# Side-chain changes in an antibody Fv against a Paracoccaceae thermonuclease family protein

The site on this thermonuclease family protein from Paracoccaceae poses a mixed chemical problem. Strands bearing nonpolar side chains lie among acidic residues and glycine-rich loops, so a binder must cover greasy surface while accommodating charges and exposed backbone. All structures, and all gains, losses and neutral effects, are computational estimates rather than measurements.

Target: MARAEEAPILEARVSKVLDGDTFTLSGESRRIRVWGLDAPEWNHQGGSTATSALRNLISGKHLHCAVLDADRYGRLVAQCLLPNGRDIAAEMIRSGTATEYCRYSGGYYGTC

Starting Fv: VH: QVQLVQSGAEVKKPGASVKVSCKASGYLFIFGFMHWVRQAPGQGLEWIGKIYPGDGETHFNQKFEDRATLTVDRSTSTVYMELSSLRSEDTAVYYCAKDLVGVLRYWGQGTTVTVSS VL: DIQMTQSPSSLSASVGDRVTITCRTSGNIYSALAWYQQKPGKAPKLLIYNAKKLRDAVPSRFSGSGSGTDYTLTISSLQPEDFATYYCQHYYKRSGTFGGGTKVEIK

The predicted pose of the binder on its target:
Amino acid sequence: MARAEEAPILEARVSKVLDGDTFTLSGESRRIRVWGLDAPEWNHQGGSTATSALRNLISGKHLHCAVLDADRYGRLVAQCLLPNGRDIAAEMIRSGTATEYCRYSGGYYGTC
Amino acid sequence: QVQLVQSGAEVKKPGASVKVSCKASGYLFIFGFMHWVRQAPGQGLEWIGKIYPGDGETHFNQKFEDRATLTVDRSTSTVYMELSSLRSEDTAVYYCAKDLVGVLRYWGQGTTVTVSS
Amino acid sequence: DIQMTQSPSSLSASVGDRVTITCRTSGNIYSALAWYQQKPGKAPKLLIYNAKKLRDAVPSRFSGSGSGTDYTLTISSLQPEDFATYYCQHYYKRSGTFGGGTKVEIK
């Protein structure tokens, strides 16, 4: 019987927000990159706004993250949910502080 | 292990309704959408629609929008697909499938629905 | 709704042949496209997602290409286990539309 590959689920509290699409979880040494989200780097135009928005959204919260990939920098690329089940990428896109990464998401969030 | 387990086969008369269940095991239930896809004998795959268990958001193939209803019971990790006003051409195997960011990675075993007079 | 046209609807091929199957869409789907293999009596099996990315454990003779509205699945050297029906599916804007399928039969 062929076993379907299961995405690892990380469940932990946010420890640090690094920029508008990257953060860390308690107990996980690898950085988490939010799947499908494109945010300016912290030191570029719009970066501090995106970083602050992500921090306000997730800081101190317990998240569930489905790990979808790992990038060449060793980050875990994941879809992460707030305690209420809302997708953090969707919230960041809806608020206008970050944009959908259409080349990677394939238009999943509907803003391409 | 992640599994999607569907309810058993159904035989219905034209004009009736059918309700098929799909129970997810593991942590998969809270991520992505649950999709419903059917396949009539000798035919291709036909997407019916999908529901997000987190908030009940639904999207449908326009062909089914008037007859299909998708619901969620979070306490049992189960999604239901109900198809009303059945016709003989609704005879098919009905699959649930769970996406992860749109991609259908996990499939149920299928439920045969037969509509005959 | 974005329409999908998959071609051919069927083909006959021999072991070792190169097989090409195409999907065209009525509008841009931004590479939100997957390819599935289905054998009789079984649920479909994911092969390729995001137009080009092979799922783990899928043999490298399978490849995906294309962008925009034109997408292709290629089997570089057909094997006996590859005789099956193949489907494309787009998931752009949370849609799940399938192509009509391509039955690959032994010649």
């Amino acid at each position: 019987m062929a076993r379907a590959e299961e995405a690892p689920i990380l469940e932990a509290r946010v420890s640090k927000v690094l920029d508008g699409d990257t953060f860390t979880l308690s107990g996980e040494s690898r950085r988490i990159r939010v799947w499908g989200l494109d945010a300016p780097e912290w030191n570029h135009q719009g970066g501090s706004t995106a970083t602050s928005a992500l921090r306000n959204l997730i800081s101190g919260k317990h998240l569930h993250c489905a790990v979808l990939d790992a990038d060449r920098y060793g980050r875990l690329v994941a879809q992460c949910l707030l305690p209420n089940g809302r997708d953090i990428a969707a919230e960041m896109i809806r608020s206008g502080t970050a944009t959908e990464y259409c080349r990677y998401s394939g238009g999943y969030y509907g803003t391409c | 292990q992640v599994q999607l387990v569907q309810s058993g086969a159904e035989v219905k008369k034209p004009g009736a309704s059918v309700k098929v269940s799909c129970k997810a095991s593991g942590y998969l239930f809270i991520f992505g959408f649950m999709h419903w896809v059917r396949q009539a004998p000798g035919q291709g795959l036909e997407w019916i629609g999908k529901i997000y268990p987190g908030d009940g958001e639904t999207h449908f193939n326009q062909k089914f929008e008037d007859r299909a209803t998708l619901t969620v019971d979070r306490s049992t990790s189960t999604v239901y697909m109900e198809l009303s006003s059945l016709r003989s051409e609704d005879t098919a195997v009905y699959y649930c499938a769970k996406d992860l960011v749109g991609v259908l990675r996990y499939w149920g075993q299928g439920t045969t629905v037969t509509v005959s007079s | 709704d974005i329409q999908m046209t998959q071609s051919p609807s069927s083909l006959s091929a021999s072991v070792g042949d190169r097989v090409t199957i195409t999907c065209r869409t009525s509008g841009n789907i931004y590479s939100a496209l997957a390819w599935y293999q289905q054998k009789p009596g079984k649920a479909p099996k994911l092969l390729i997602y995001n137009a080009k990315k092979l799922r783990d454990a899928v043999p490298s003779r399978f490849s995906g290409s294309g962008s925009g509205t034109d997408y292709t699945l290629t089997i570089s050297s057909l094997q006996p286990e590859d005789f099956a029906t193949y489907y494309c599916q787009h998931y752009y804007k949370r849609s799940g539309t399938f192509g009509g399928g391509t039955k690959v039969e032994i010649k």

Binder residues carry HC (heavy chain) or LC (light chain), and unprefixed residues belong to the target. Numbering is sequential along each chain. Each variant is built on and compared with the baseline, the best design so far.

## 1. HC tyrosine 106 to phenylalanine and LC tyrosine 92 to leucine

HC Tyr106, in CDR-H3, hydrogen-bonds to the Glu5 backbone and rests on Glu6, while LC Tyr92, in CDR-L3, covers Gly106 and Gly107. The variant is predicted to be a weaker binder than the baseline. HC Phe106 keeps Glu6 but lacks the bonding hydroxyl, and LC Leu92 reaches only Gly106. Either loss could be responsible.

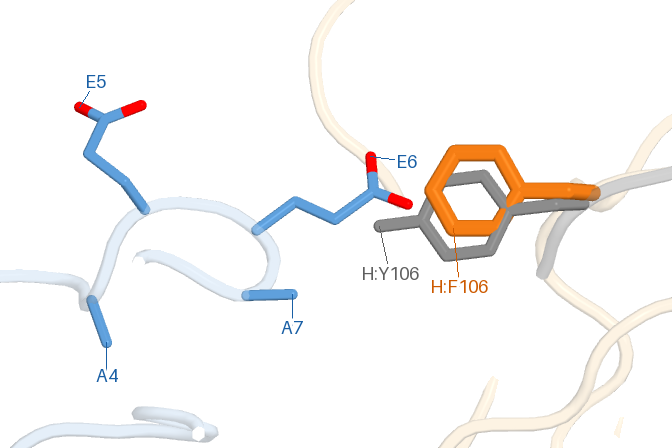
HC tyrosine 106 to phenylalanine near Glu5 and Glu6, with the old side chain gray, the new one orange and target residues blue. Only one of the repeated predictions is pictured each time, with dashes for its possible hydrogen bonds; only those that persist from model to model count as bonds in the text.

## 2. LC arginine 94 to glutamine

LC Arg94, in CDR-L3, hydrogen-bonds to the Tyr108 backbone. The variant is expected to associate about as readily as the baseline, which stands. Glutamine preserves the bond, suggesting that it needs no positive charge, and HC Leu28 picks up Ile9.

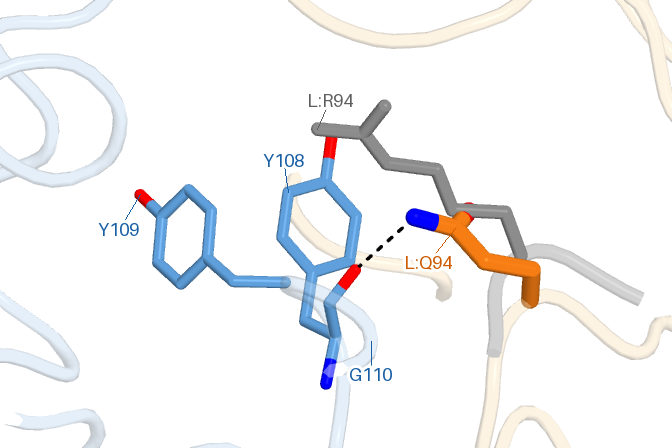
LC arginine 94 to glutamine beside Tyr108, Tyr109 and Gly110.

## 3. HC tyrosine 52 to methionine

HC Tyr52, in CDR-H2, hydrogen-bonds to the Gly85 backbone. The change is computed to be binding-neutral and is not retained. Methionine makes no lasting contact, so the original bond appears to contribute little overall.

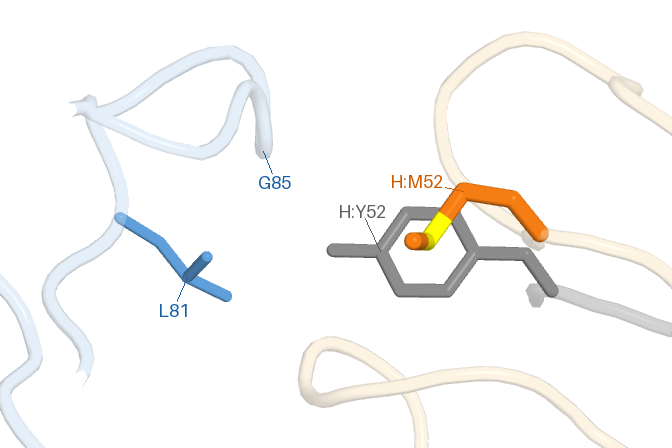
HC tyrosine 52 to methionine near Leu81 and Gly85.

## 4. HC leucine 100 to glutamate

HC Leu100, in CDR-H3, lies against Leu68 on a target strand. Predicted affinity falls, and leucine stays. Glutamate trades that contact for a hydrogen bond to the Ala7 backbone, while HC Leu28 gains His64. One bond probably cannot repay the cost of stripping water from a carboxylate beside nonpolar surface.

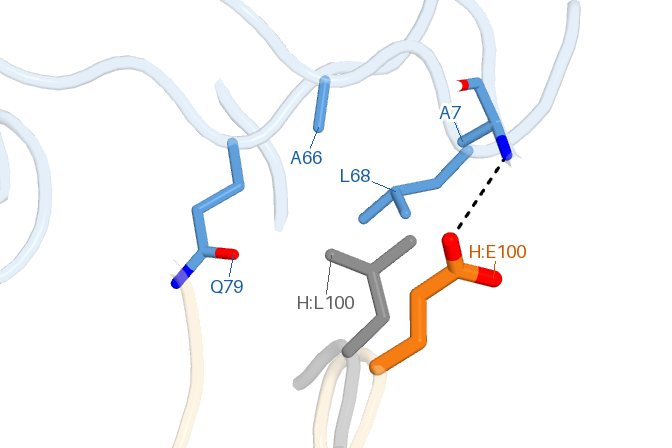
HC leucine 100 to glutamate among Ala7, Ala66, Leu68 and Gln79.

## 5. HC isoleucine 30 to leucine and LC lysine 93 to asparagine

HC Ile30, in CDR-H1, contacts His64 and Leu81, and LC Lys93, in CDR-L3, forms a backbone-to-backbone hydrogen bond with Gly107. The variant is a stronger binder in the model and becomes the baseline.

HC Leu30 only grazes Leu81, and LC Asn93 shifts the backbone bond to Gly106. HC Tyr27 gains a hydrogen bond to His64, HC Leu28 meets Ile9, and LC Arg94 meets Gly110. Both loops may settle more favorably, but neither change can be credited alone.

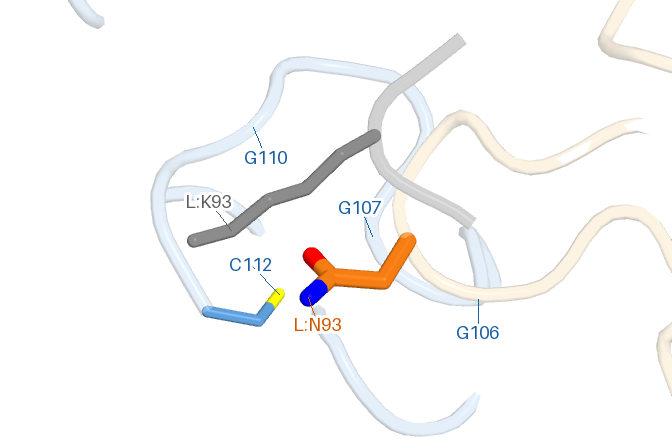
LC lysine 93 to asparagine near Gly106, Gly107 and Gly110.

## 6. HC leucine 100 to phenylalanine and LC tyrosine 92 to arginine

HC Leu100 contacts Leu68, and LC Tyr92 now covers Gly106. The variant is predicted to associate less readily than the baseline and is dropped. HC Phe100 spreads over Ala7, Ala66 and Leu68, while LC Arg92 keeps Gly106 and bonds to the Cys102 backbone. However, HC Val101 loses Gln79, and LC Arg94 loses a hydrogen bond to the Tyr109 backbone. The new side chains may be displacing their neighbors.

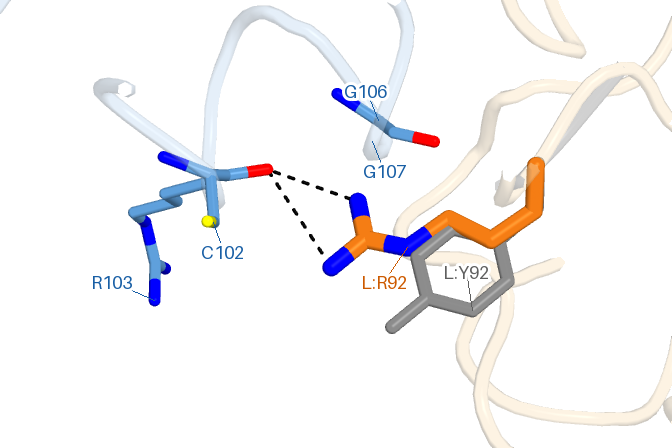
LC tyrosine 92 to arginine near Cys102, Arg103 and Gly106.

## 7. HC phenylalanine 33 to histidine and LC tyrosine 92 to phenylalanine

HC Phe33, in CDR-H1, sits against Tyr108, and LC Tyr92 against Gly106. Together the changes are modelled as binding-neutral, so the baseline stands. HC His33 keeps its contact and adds a hydrogen bond to Tyr108, while LC Phe92 covers Gly106 and Cys112. Retaining a flat ring may suffice at both positions.

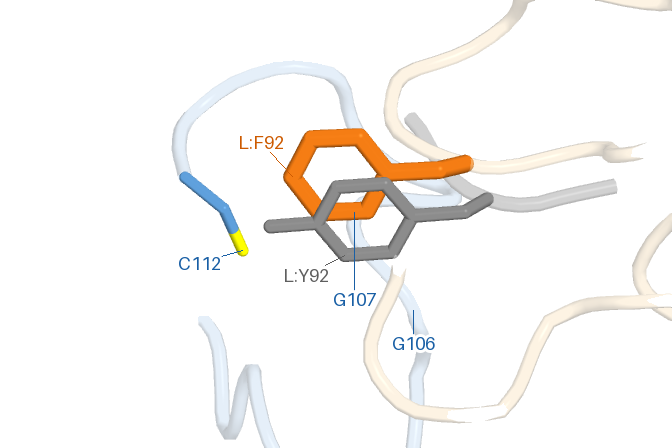
LC tyrosine 92 to phenylalanine beside Gly106, Gly107 and Cys112.

## 8. LC tyrosine 49 to arginine

LC Tyr49, a framework residue, only brushes Ala4. Computed affinity is essentially level, and tyrosine stays. Arginine lightly contacts Leu68, and LC Arg94 loses its bond to the Tyr109 backbone. The position seems peripheral.

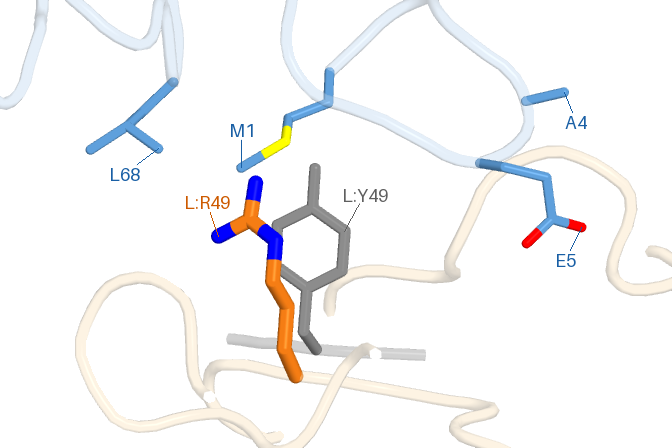
LC tyrosine 49 to arginine near Ala4, Glu5 and Leu68.

## 9. HC tyrosine 52 to asparagine

HC Tyr52 still bonds to the Gly85 backbone. The variant is predicted to be a stronger binder and becomes the baseline. Asparagine, like methionine earlier, has no persistent target contact, so contacts do not explain the gain. A small polar group may suit this edge better than either larger side chain.

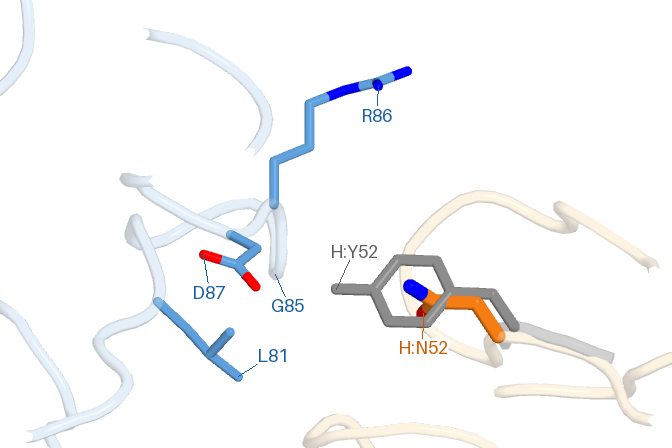
HC tyrosine 52 to asparagine near Gly85, Arg86 and Asp87.

## 10. HC valine 101 to asparagine and LC tyrosine 30 to glutamate

HC Val101, in CDR-H3, contacts Trp35, Leu68 and Gln79, whereas LC Tyr30, in CDR-L1, has no stable partner. The variant is expected to associate about as readily as the baseline and is not kept.

HC Asn101 retains Trp35 and Leu68 and bonds to Gln79 through its backbone, while LC Glu30 grazes Arg103. HC Asp99 gains a hydrogen bond to Tyr108, and HC Leu100 reaches Ala66. The cost of burying a polar amide may offset these additions.

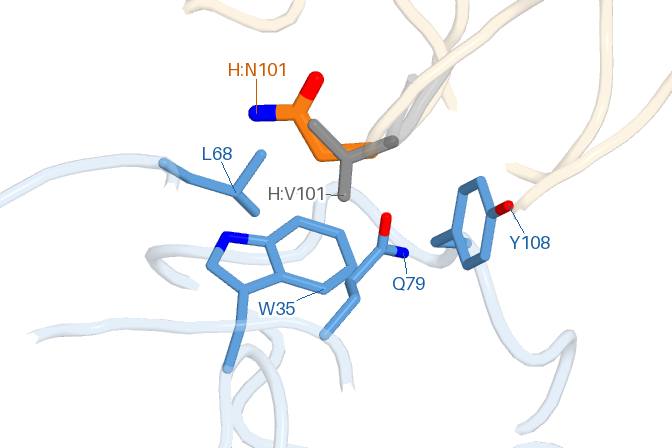
HC valine 101 to asparagine among Trp35, Leu68, Gln79 and Tyr108.

## 11. HC aspartate 55 to asparagine and HC valine 101 to alanine

HC Asp55, in CDR-H2, lightly touches the target's Arg86 and Arg94, and HC Val101 contacts Trp35, Leu68 and Gln79. The pair is predicted to favor binding and is carried forward.

HC Asn55 has no regular contact. HC Ala101 gives up Leu68, keeps Trp35 and bonds to Gln79 through its backbone. HC Asp99 bonds to Tyr108, and HC Tyr27 gains Leu81 and a bond to the Pro83 backbone, although HC Leu28 loosens from Ile9. Alanine may let the loop approach closely without burying a polar side chain, but its effect is not isolated.

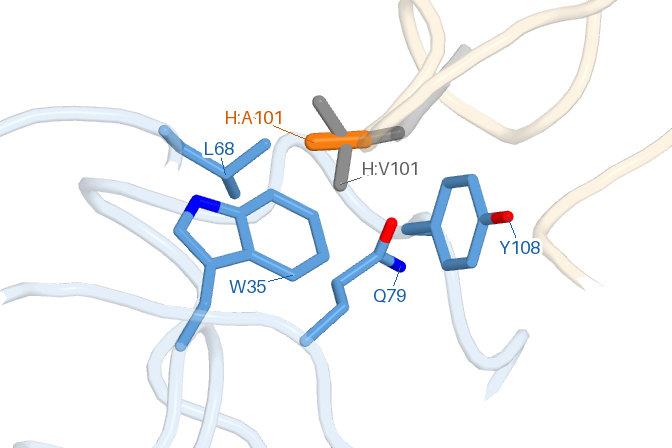
HC valine 101 to alanine among Trp35, Leu68, Gln79 and Tyr108.

## 12. HC phenylalanine 31 to serine and HC leucine 100 to lysine

HC Phe31, in CDR-H1, nestles among Ile9, His64, Cys65, Ala66, Gln79 and Leu81, and HC Leu100 covers Ala66 and Leu68. Predicted affinity drops, and both changes are discarded. HC Ser31 merely skims Leu81. HC Lys100 keeps Leu68 and bonds to the Ala7 backbone, while HC Tyr27 loses its Pro83 bond. Vacating the aromatic site and bringing charge to nonpolar surface are both plausible costs.

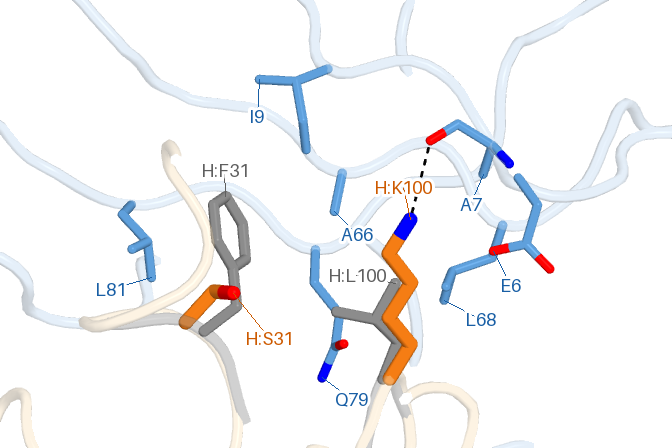
HC phenylalanine 31 to serine and HC leucine 100 to lysine near Ala7, Ile9, Ala66, Leu68 and Leu81.

## 13. LC tyrosine 30 to serine and LC tyrosine 49 to arginine

LC Tyr30 now grazes Arg103, and LC Tyr49 grazes Leu68. The variant is modelled as an equally effective binder, leaving the baseline unchanged. LC Ser30 remains marginal, while LC Arg49 bonds to the Leu68 backbone and forms a salt bridge with Asp69. LC Arg55 pairs with Glu5, and HC Tyr27 loses Leu81. The new ion pairs may do little more than replace interactions with water.

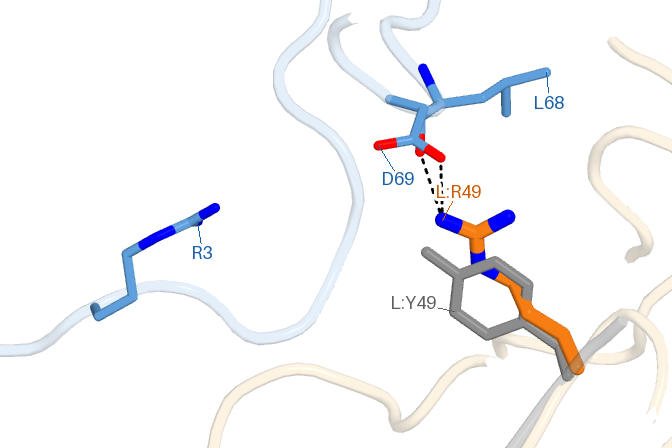
LC tyrosine 49 to arginine beside Arg3, Leu68 and Asp69.

## 14. HC leucine 28 to threonine and LC asparagine 93 to threonine

HC Leu28, in CDR-H1, brushes Ile9, and LC Asn93 bonds backbone to backbone with Gly106. The variant is predicted to associate less readily and is set aside. Both threonines preserve these contacts, and LC Arg94 gains a bond to the Tyr108 backbone, but HC Tyr27 loses Leu81 and Pro83. Threonine's branching near the backbone may reshape either loop, though the direct contacts offer no explanation.

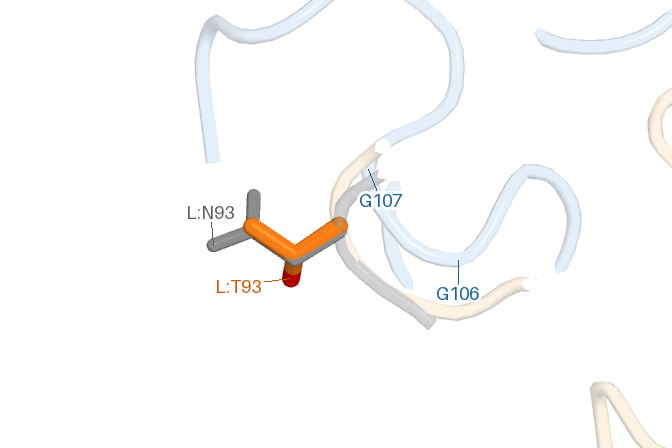
LC asparagine 93 to threonine beside Gly106 and Gly107.

## 15. LC tyrosine 49 to lysine and LC tyrosine 92 to phenylalanine

LC Tyr49 skims Leu68, and LC Tyr92 covers Gly106. The pair is computed to be binding-neutral and is not adopted. LC Lys49 bonds to the Leu68 backbone, LC Phe92 keeps Gly106, and HC Leu100 loses Ala66. The hydroxyl at LC position 92 again seems dispensable.

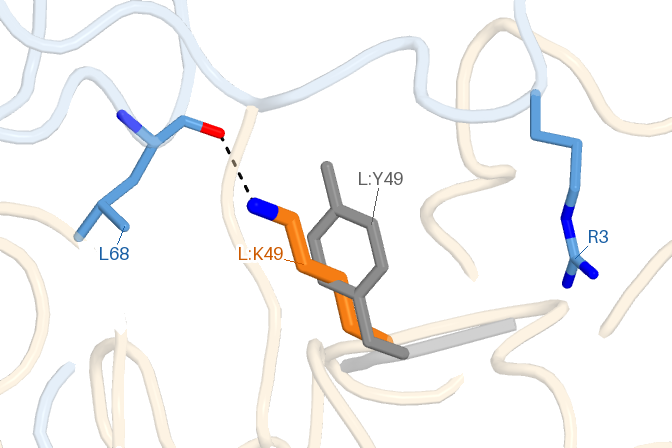
LC tyrosine 49 to lysine near Arg3 and Leu68.

## 16. HC leucine 100 to histidine and LC aspartate 56 to histidine

HC Leu100 covers Ala66 and Leu68, and LC Asp56, in CDR-L2, brushes Arg3 and Ala4. Modelled affinity declines, so the baseline stands. HC His100 only skims Ala7, Ala66, Leu68 and Gln79, and LC His56 stays marginal while also reaching Glu6. HC Arg105 gains a salt bridge with Glu6, but HC Tyr27 loses Leu81 and Pro83. Looser nonpolar packing is a plausible cause, consistent with the other replacements of HC Leu100.

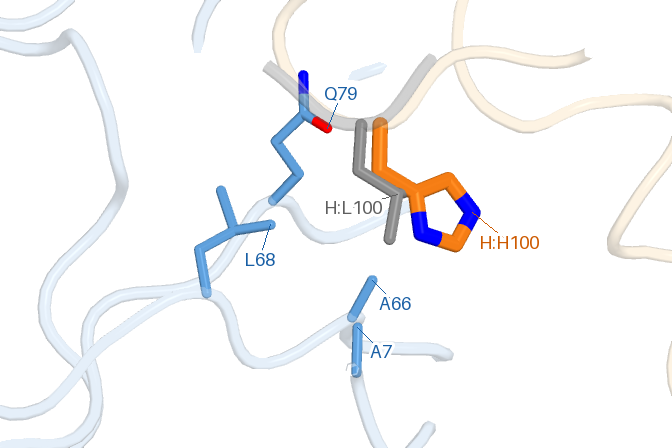
HC leucine 100 to histidine among Ala7, Ala66, Leu68 and Gln79.

## 17. HC leucine 30 to phenylalanine and LC asparagine 93 to aspartate

HC Leu30 lightly touches Leu81 and Gly85, and LC Asn93 holds its backbone bond to Gly106. The variant is predicted to bind about as well as the baseline and is not retained. HC Phe30 settles on Gly85, and HC Asp99 packs against Tyr108. LC Asp93 keeps the bond, perhaps because its shape closely matches that of asparagine.

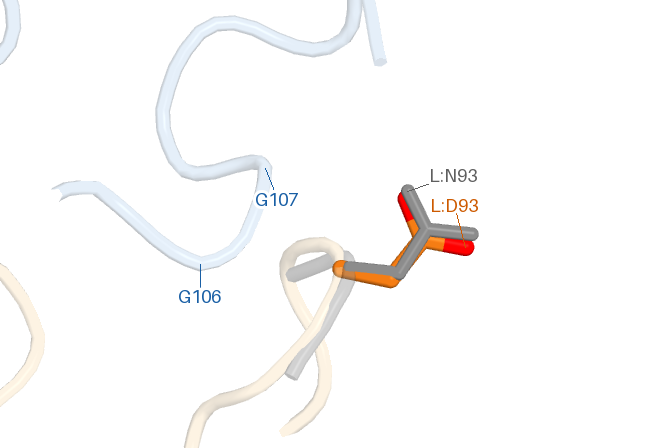
LC asparagine 93 to aspartate beside Gly106 and Gly107.

## 18. HC tyrosine 27 to phenylalanine and LC lysine 53 to arginine

HC Tyr27, in CDR-H1, contacts His64 and Leu81 and bonds to the Pro83 backbone. LC Lys53, in CDR-L2, forms a salt bridge with Asp69. The variant is expected to associate about as readily as the baseline, which stays. HC Phe27 loses only the hydrogen bond, and LC Arg53 maintains the bridge. Ring packing and charge seem to matter more here than the hydroxyl.

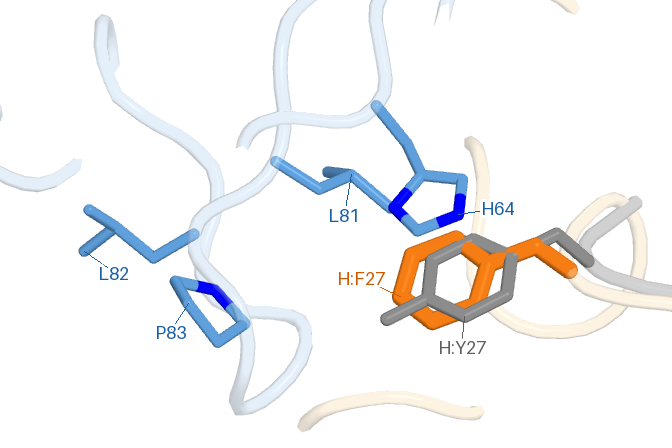
HC tyrosine 27 to phenylalanine near His64, Leu81 and Pro83.

## What the predictions favor at this site

The best design is variant 11, which carries HC Leu30, HC Asn52, HC Asn55, HC Ala101 and LC Asn93. It is predicted to bind far better than the starting Fv, with a confidently modelled interface.

Final Fv: VH: QVQLVQSGAEVKKPGASVKVSCKASGYLFLFGFMHWVRQAPGQGLEWIGKINPGNGETHFNQKFEDRATLTVDRSTSTVYMELSSLRSEDTAVYYCAKDLAGVLRYWGQGTTVTVSS VL: DIQMTQSPSSLSASVGDRVTITCRTSGNIYSALAWYQQKPGKAPKLLIYNAKKLRDAVPSRFSGSGSGTDYTLTISSLQPEDFATYYCQHYYNRSGTFGGGTKVEIK

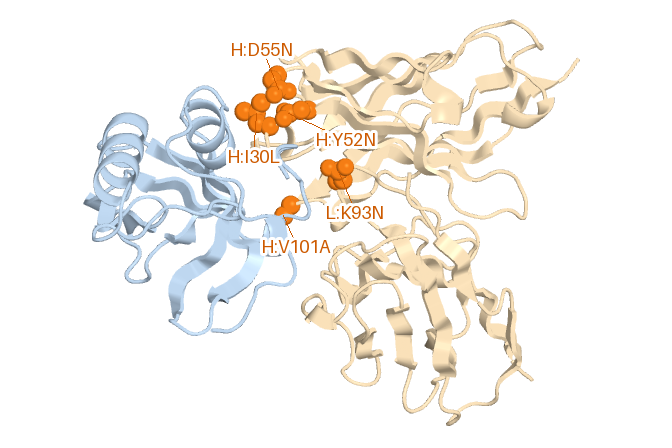
The final complex, with the target pale blue, the binder pale orange and side chains that differ from the start as orange spheres.

The predictions favor a nonpolar center on the target's strands, with aromatic rings at HC 27 and HC 31 against His64 and Leu81, and leucine at HC 100 over Ala66 and Leu68. Every variant replacing that leucine fares worse, although only glutamate is tested alone. The best design also has a small residue at HC 101, against Trp35 with its backbone bonded to Gln79, and neutral amides at HC 52 and HC 55.

Along the loop from Gly106 to Gly110, the models favor rings at HC 33 and LC 92, a bond from HC Asp99 to Tyr108, and a backbone bond from LC 93, where asparagine or aspartate fits. At the rim, a basic residue at LC 53 pairs with Asp69, and HC Tyr106 rests on Glu6.

The changes to avoid are charge or bulk at HC 100 and, on evidence from paired changes only, loss of the ring at HC 31 or LC 92, loss of the hydroxyl at HC 106, and threonines at HC 28 and LC 93. Extra peripheral salt bridges bring no predicted gain.